The target is a SpoVG family protein from Acidobacteriota.

Target sequence: MQTTTQGDTLIVKISPNDAGNPPGKLADAELHFAEGPLSGLKMIGFAIWERRGGGGRNVTFPARQYSVNGERRSFALLRPIVDTNAQERVRDLILQAYAVHEAAL

Starting nanobody, numbered sequentially along the chain: QGQLVESGGGLVQPGGSLRLSCADAGSSLGYSVSAWYRQAPGKERELVARISRSGSTEYADFVKGRFTISRDNAKSTLYLQMNSLKPEDTAMYYCARFNVTGTIIIIYWGQGTRVTVSA

Predicted complex (target, then binder):
């Protein structure tokens, strides 16, 4: 059997924060799904941030806010099932897309 | 379009060389950036090298001059020349190509080619 698995296509939309508000936000980001059962859908609400003091960049995930015993909490809407590093893979992907966006300017 | 096929992986001794190729089965040379990534067992996928449309290159620190990214636009093919290979370079190597249209970045991934560096 010589069936070859094709590679995946992922689409990232980068919306730069040219106005500079809030401070430290470089861009908003969305993941658009091109293949599989989620094809034609997108996940919005990612943001890309510059860390203070030259600590690099980070990505915040879309999150739901809620309260437990009066304490405010949040949790990301895109969460690992088993692999605790799964979010890091998405973060790195979005950061790479942002770096590519900058290089293409 | 966006259908990427890597080749050139294999088993090689430490200090040896391999040349990886990534062919685009589609017809387009419209990619804004092309890159090689790698993923060792139990580790996250990491950038190895990147080349822009203008020819500007960027390499990960661990490369230390051992690898060279290049492309042949006439053949729509991306290359990674890997010299002075170390056991630590053992990984799946993935081709990635990026199209940038305004605010949209489209990322195409290949299925990978395995590189094993062992005595």
């Amino acid at each position: 059997m010589q069936t070859t698995t094709q590679g995946d296509t992922l689409i990232v939309k980068i919306s730069p924060n040219d106005a500079g508000n809030p401070p430290g936000k470089l861009a908003d980001a969305e993941l658009h799904f091109a293949e599989g059962p989620l094809s034609g859908l997108k996940m919005i609400g990612f943001a890309i941030w510059e860390r203070r003091g030259g600590g690099g960049r980070n990505v915040t995930f879309p999150a739901r806010q809620y309260s437990v015993n009066g304490e405010r909490r949040s949790f990301a809407l895109l969460r690992p099932i088993v692999d605790t590093n799964a979010q890091e893979r998405v973060r790195d992907l979005i950061l790479q897309a942002y770096a590519v966006h900058e290089a293409a300017l | 379009q966006g259908q990427l096929v890597e080749s050139g992986g294999g088993l090689v001794q430490p200090g040896g060389s391999l040349r990886l190729s990534c062919a685009d089965a589609g017809s387009s040379l419209g990619y804004s950036v092309s890159a090689w990534y790698r993923q060792a067992p139990g580790k996250e996928r990491e950038l190895v090298a990147r080349i822009s449309r203008s020819g500007s290159t960027e390499y990960a620190d661990f490369v230390k001059g051992r690898f060279t990214i290049s492309r042949d636009n006439a053949k729509s093919t991306l290359y990674l020349q890997m010299n002075s290979l170390k056991p630590e370079d053992t990984a799946m190597y993935y081709c990635a190509r990026f199209n940038v249209t305004g605010t949209i970045i489209i990322i195409y991934w290949g299925q990978g080619t395995r590189v094993t560096v062992s005595a």

All structures and binding outcomes described here were computed rather than measured.

## Variant 1

F98→S/I107→W changed two residues in the nanobody's CDR3. F98 had rested on target V100, while I107 had touched target L93 and made a backbone hydrogen bond with target L10. Predicted binding was greatly reduced, and no reliable pose emerged. Lost aromatic packing or crowding by tryptophan could explain this. The starting design remained the template.

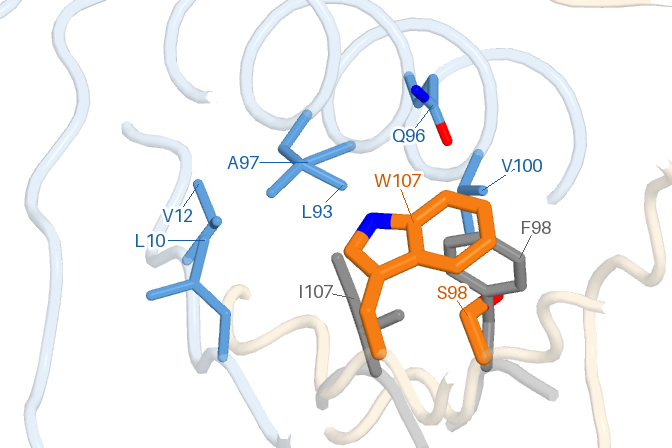
F98→S/I107→W near target L10, L93 and V100, with old side chains gray, new ones orange and target residues blue. The close-ups each come from a single predicted structure, whose polar contacts are dashed; the text follows the consensus of the predictions, so the two can differ.

## Variant 2

I104→R replaced a CDR3 isoleucine that lay against target K13. The change was predicted to be neutral and was not kept. Arginine contacted target I11 instead, so its long aliphatic stem may have traded one contact for a comparable one.

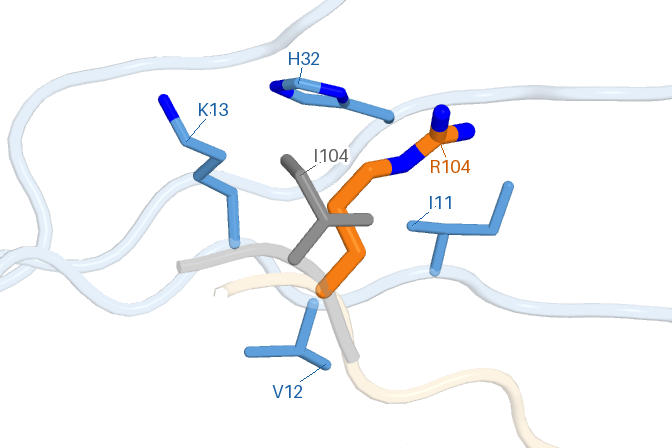
I104→R beside target I11 and K13.

## Variant 3

I104→L/I105→V altered the same K13 contact and its neighbor, I105, which paired with the backbone of target V12 and touched target I14 and A97. Predicted binding improved, and this became the template. L104 reached both I11 and K13 on the target, while V105 kept the backbone bond and met target A97 and H101. The reshaped hydrophobic pair probably fitted better, though neither change was tested alone.

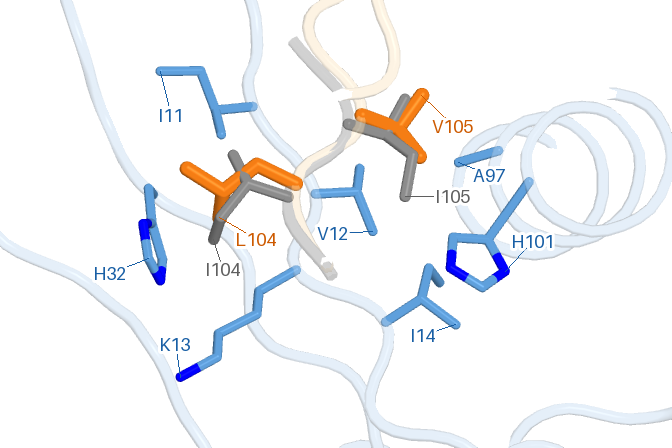
I104→L/I105→V among target I11, V12, K13, A97 and H101.

## Variant 4

In G102→A/L104→N, the CDR3 glycine had only grazed target H101, and the leucine had covered target I11 and K13. The pair was computed to be unfavorable and was dropped. A102 gained a backbone hydrogen bond to target H101 and N104 kept leucine's partners, but binder I107 lost target L93. Asparagine may suit that surface less well, or alanine may have strained the loop.

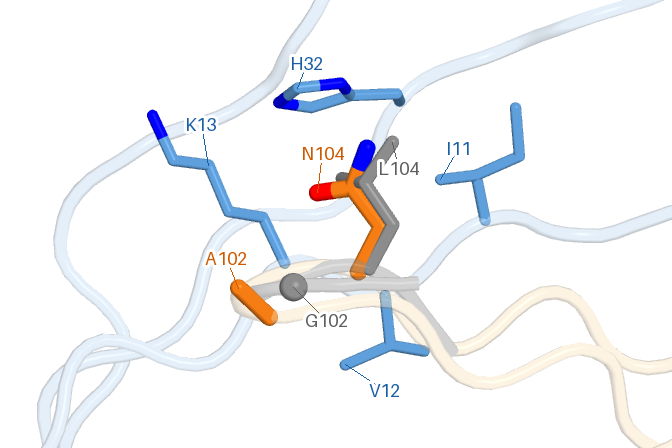
G102→A/L104→N near target I11 and K13.

## Variant 5

F98→Y/T103→S involved the ring on target V100 and a CDR3 threonine that touched target K13 and paired with the backbone of target I14. Predicted binding was essentially unchanged, so the template stayed. Those contacts survived, and Y98 and S103 added hydrogen bonds to target Q96 and the I14 backbone, respectively. Such bonds may only repay the cost of displacing water.

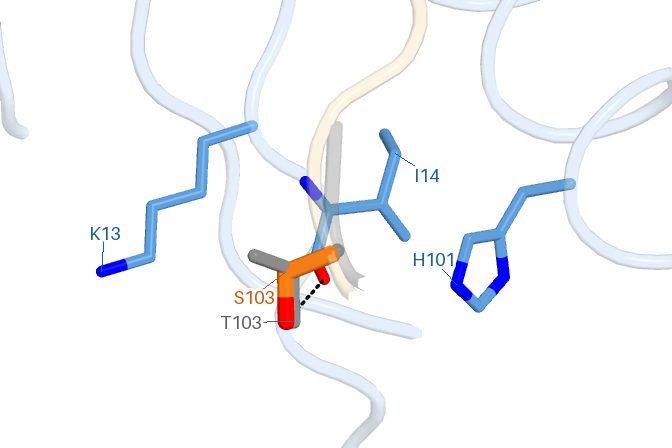
T103→S beside target K13 and I14.

## Variant 6

G30→S/T103→G changed a CDR1 glycine with no lasting target contact and the threonine beside target K13 and I14. This variant was expected to enhance affinity and became the template. S30 still had no steady partner, while G103 kept the I14 backbone bond and gave up K13.

Elsewhere, binder V33 gained target A103 and A104, and binder S52 gained target A103, while binder I107 and W109 lost their links to target L93 and D8. Glycine's flexibility may have let the nanobody settle toward the end of the target helix, although S30 could also have contributed.

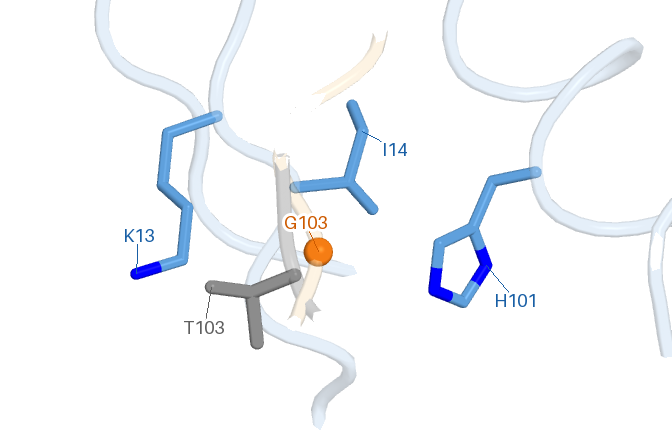
T103→G beside target K13, I14 and H101.

## Variant 7

G103→I/I106→M replaced the glycine bonded to target I14 and a CDR3 isoleucine that skimmed target T9, L10 and I11. The pair was predicted to be strongly deleterious and was discarded. The nanobody could not be placed with confidence, possibly because a branched side chain at 103 distorted the loop.

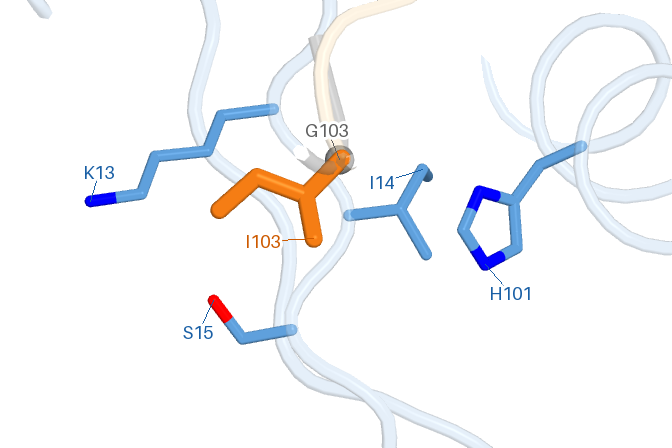
G103→I near target K13, I14 and S15.

## Variant 8

S52→T added a methyl group to a CDR2 serine that sat against target A103. Predicted binding was reduced, and serine stayed. T52 made no persistent contact, binder V33 lost target A103, and binder R53 lost its hydrogen bonds to the backbone of target A103 and A104. The extra bulk probably pushed CDR2 away from the helix end.

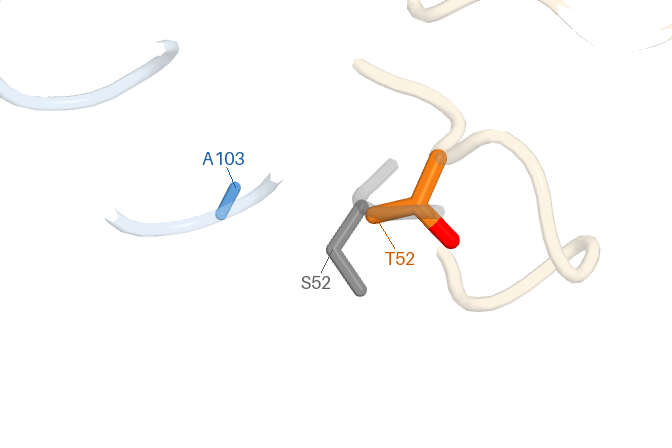
S52→T beside target A103.

## Variant 9

V100→L/G103→W enlarged two CDR3 residues. Binder V100 had contacted target H101 and A104, and G103 had bonded to target I14. The variant was expected to hurt binding severely and was not adopted. No dependable complex was found, perhaps because one or both side chains outgrew the available space.

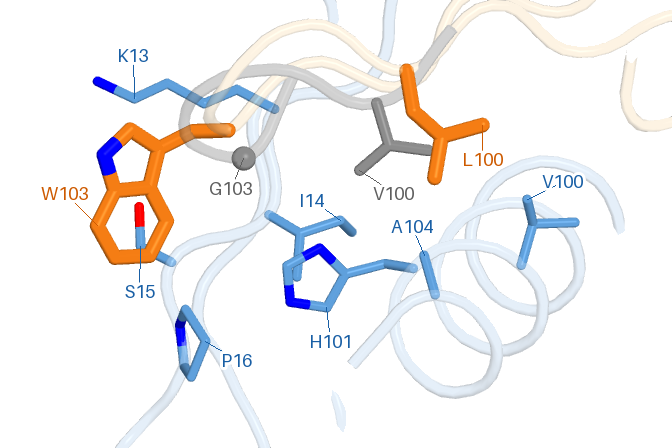
V100→L/G103→W near target I14, H101 and A104.

## Variant 10

F98→N/Y108→S removed two CDR3 rings, the first lying on target V100 and the second brushing target T5, Q6 and T9. Predicted binding fell sharply, leaving the template in place. N98 still touched target V100 and S108 hydrogen-bonded to target T9, but binder S52 and R53 lost their hold on target A103 and A104. New framework contacts with target Q6 and D8 apparently could not make up for a looser grip on the helix.

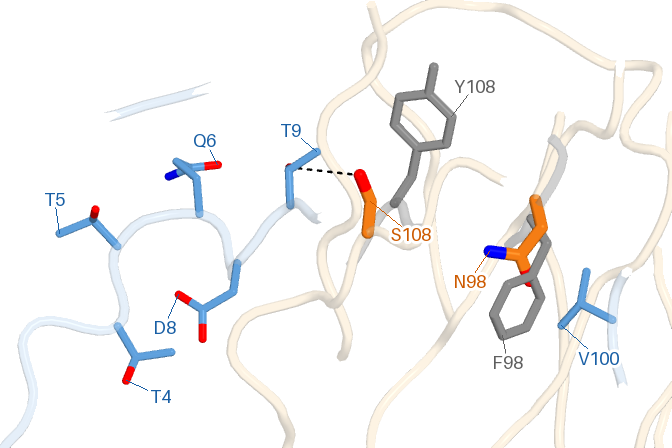
F98→N/Y108→S near target T5, Q6, T9 and V100.

## Variant 11

F98→W/L104→E changed the residues resting on target V100 and K13, respectively. It was computed to be highly unfavorable and was set aside. Glutamate might in principle pair with lysine, but there was no trustworthy pose to inspect. An oversized ring or a lost hydrophobic contact could be responsible.

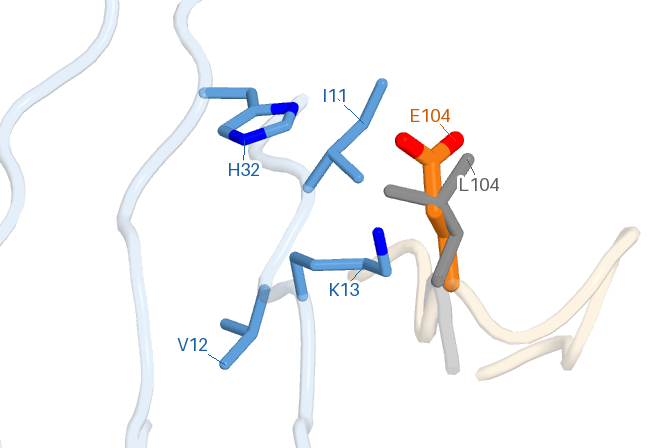
L104→E near target I11, K13 and H32.

## Variant 12

In R50→F/V105→L, the CDR2 arginine had lightly touched target A99 and V100. The valine had paired with target V12 and nestled against target A97 and V100. Predicted binding was greatly reduced, and neither change was kept. With no reliable pose, the cause is uncertain, though leucine may have fitted poorly between the target's strand and helix.

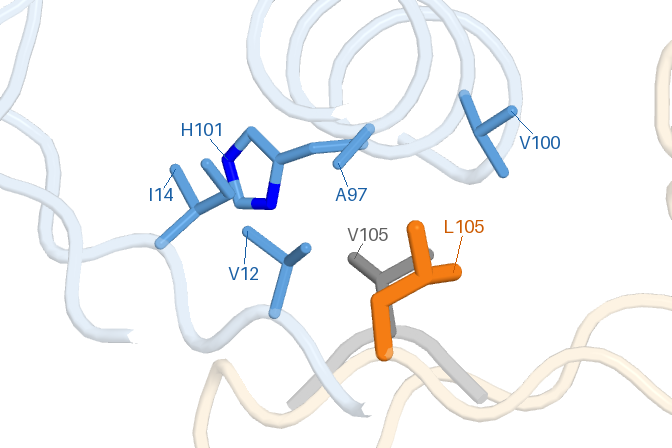
V105→L among target V12, A97 and V100.

## Variant 13

F98→Y/G103→T added a hydroxyl to the ring on target V100 and restored threonine opposite target I14. It was expected to reduce affinity markedly and was rejected. Y98 kept its packing and T103 regained target K13, but binder V33 and S52 lost their contacts with the alanines ending the target helix. Those contacts had arrived with glycine, and Y98 had been tolerated in variant 5, making threonine the likelier cause.

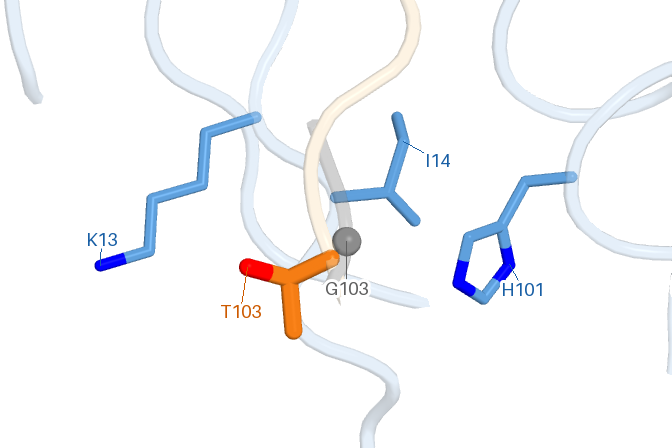
G103→T beside target K13 and I14.

## Variant 14

I107→T put a smaller, polar residue where isoleucine had both leaned on target L10 and paired with its backbone. The change was predicted to be beneficial and entered the template. T107 only skirted target T4 and D8, and binder E44 lost a salt bridge to target R89, but binder Y108 and W109 gained packing against target T4 and Q6. Releasing L10 may have let the target's N-terminal loop settle against these aromatic neighbors.

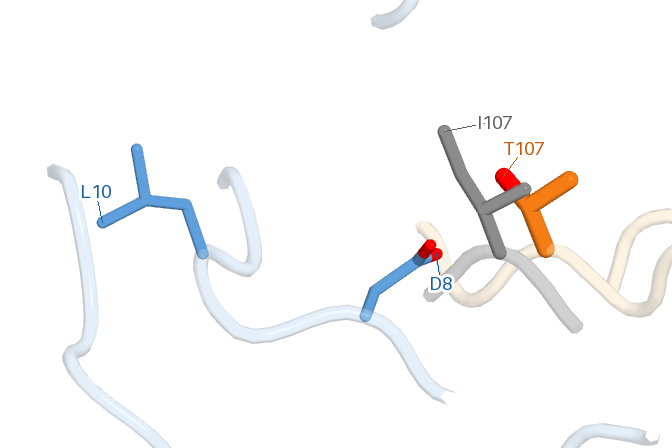
I107→T near target D8 and L10.

## Variant 15

G103→I/T107→Y enlarged the glycine paired with target I14 and the threonine loosely adjoining target T4 and D8. Predicted binding dropped steeply, so the template was retained. No credible pose emerged, as in variant 7, which casts suspicion on the shared isoleucine without clearing tyrosine.

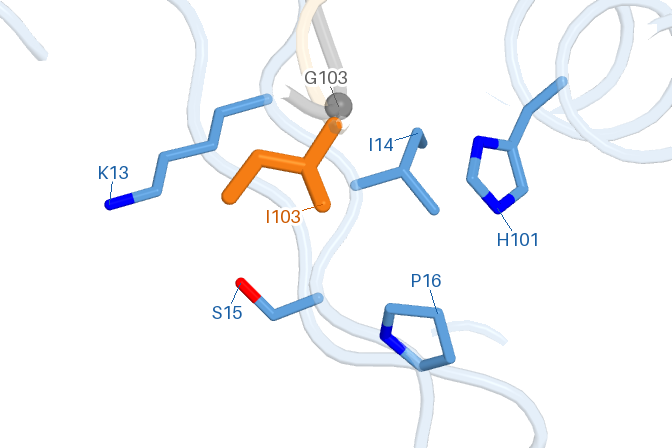
G103→I near target K13, I14 and P16.

## Variant 16

R50→Y/T107→N replaced an arginine that now hydrogen-bonded to target Q96, along with the threonine near target T4 and D8. This was expected to hurt binding and was not carried forward. Y50 moved onto target A103, and N107 hydrogen-bonded to target D8. Losing arginine's bond to Q96 may have outweighed both gains.

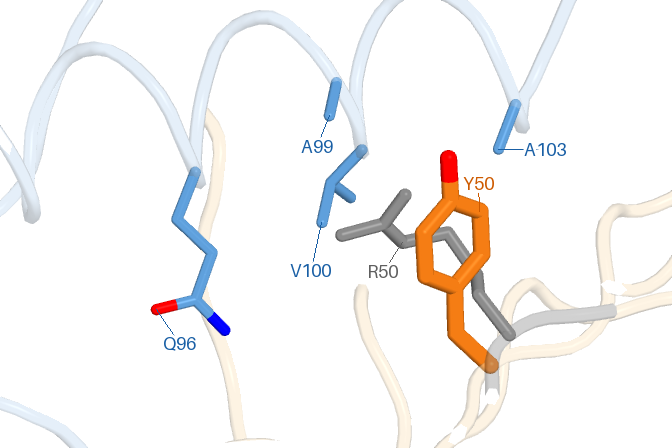
R50→Y near target Q96 and A103.

## Variant 17

V100→A/Y108→Q altered the binder valine against target H101 and A104 and the tyrosine against target T3 and T4. The pair was predicted to be strongly deleterious and was dropped. No convincing complex was obtained, plausibly because packing was stripped from two separate parts of the interface.

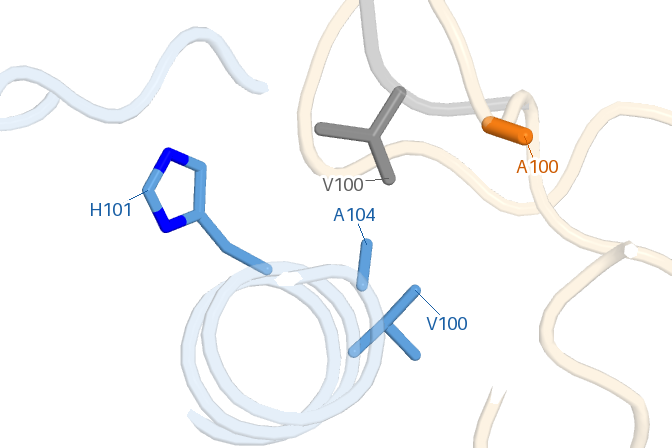
V100→A, laid onto the template's pose, near target V100, H101 and A104.

## What the predictions favor

The best design was variant 14, carrying G30→S/T103→G/I104→L/I105→V/I107→T. Its predicted binding was greatly improved over the start, and its interface was modelled with confidence.

Final sequence: QGQLVESGGGLVQPGGSLRLSCADAGSSLSYSVSAWYRQAPGKERELVARISRSGSTEYADFVKGRFTISRDNAKSTLYLQMNSLKPEDTAMYYCARFNVTGGLVITYWGQGTRVTVSA

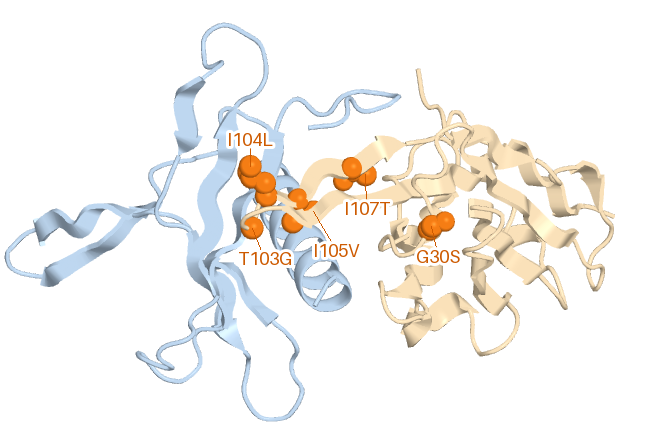
The final complex, with the target pale blue, the binder pale orange and side chains that differ from the start as orange spheres.

The predictions favor a CDR3 that pairs its backbone with the target strand at V12 and I14. On the binder, that means glycine at 103 and moderately sized hydrophobic residues at 104 to 106, here leucine, valine and isoleucine. Threonine is preferred to isoleucine at 107, with binder Y108 and W109 meeting the target's N-terminal loop.

Along the target helix, they favor nonpolar packing from binder V33, F98 and V100, a small serine at 52, and hydrogen bonds from binder Y37 and R50 to target Q96 and from binder R53 to the helix end.

They disfavor extra bulk at binder 52 and probably 103. Variants with large rings at 50 or 107, asparagine or glutamate at 104, or no ring at 98 or 108 also fared poorly, though those changes came in pairs and cannot be blamed individually. Overall, close fit appeared to matter more to predicted binding than added hydrogen bonds.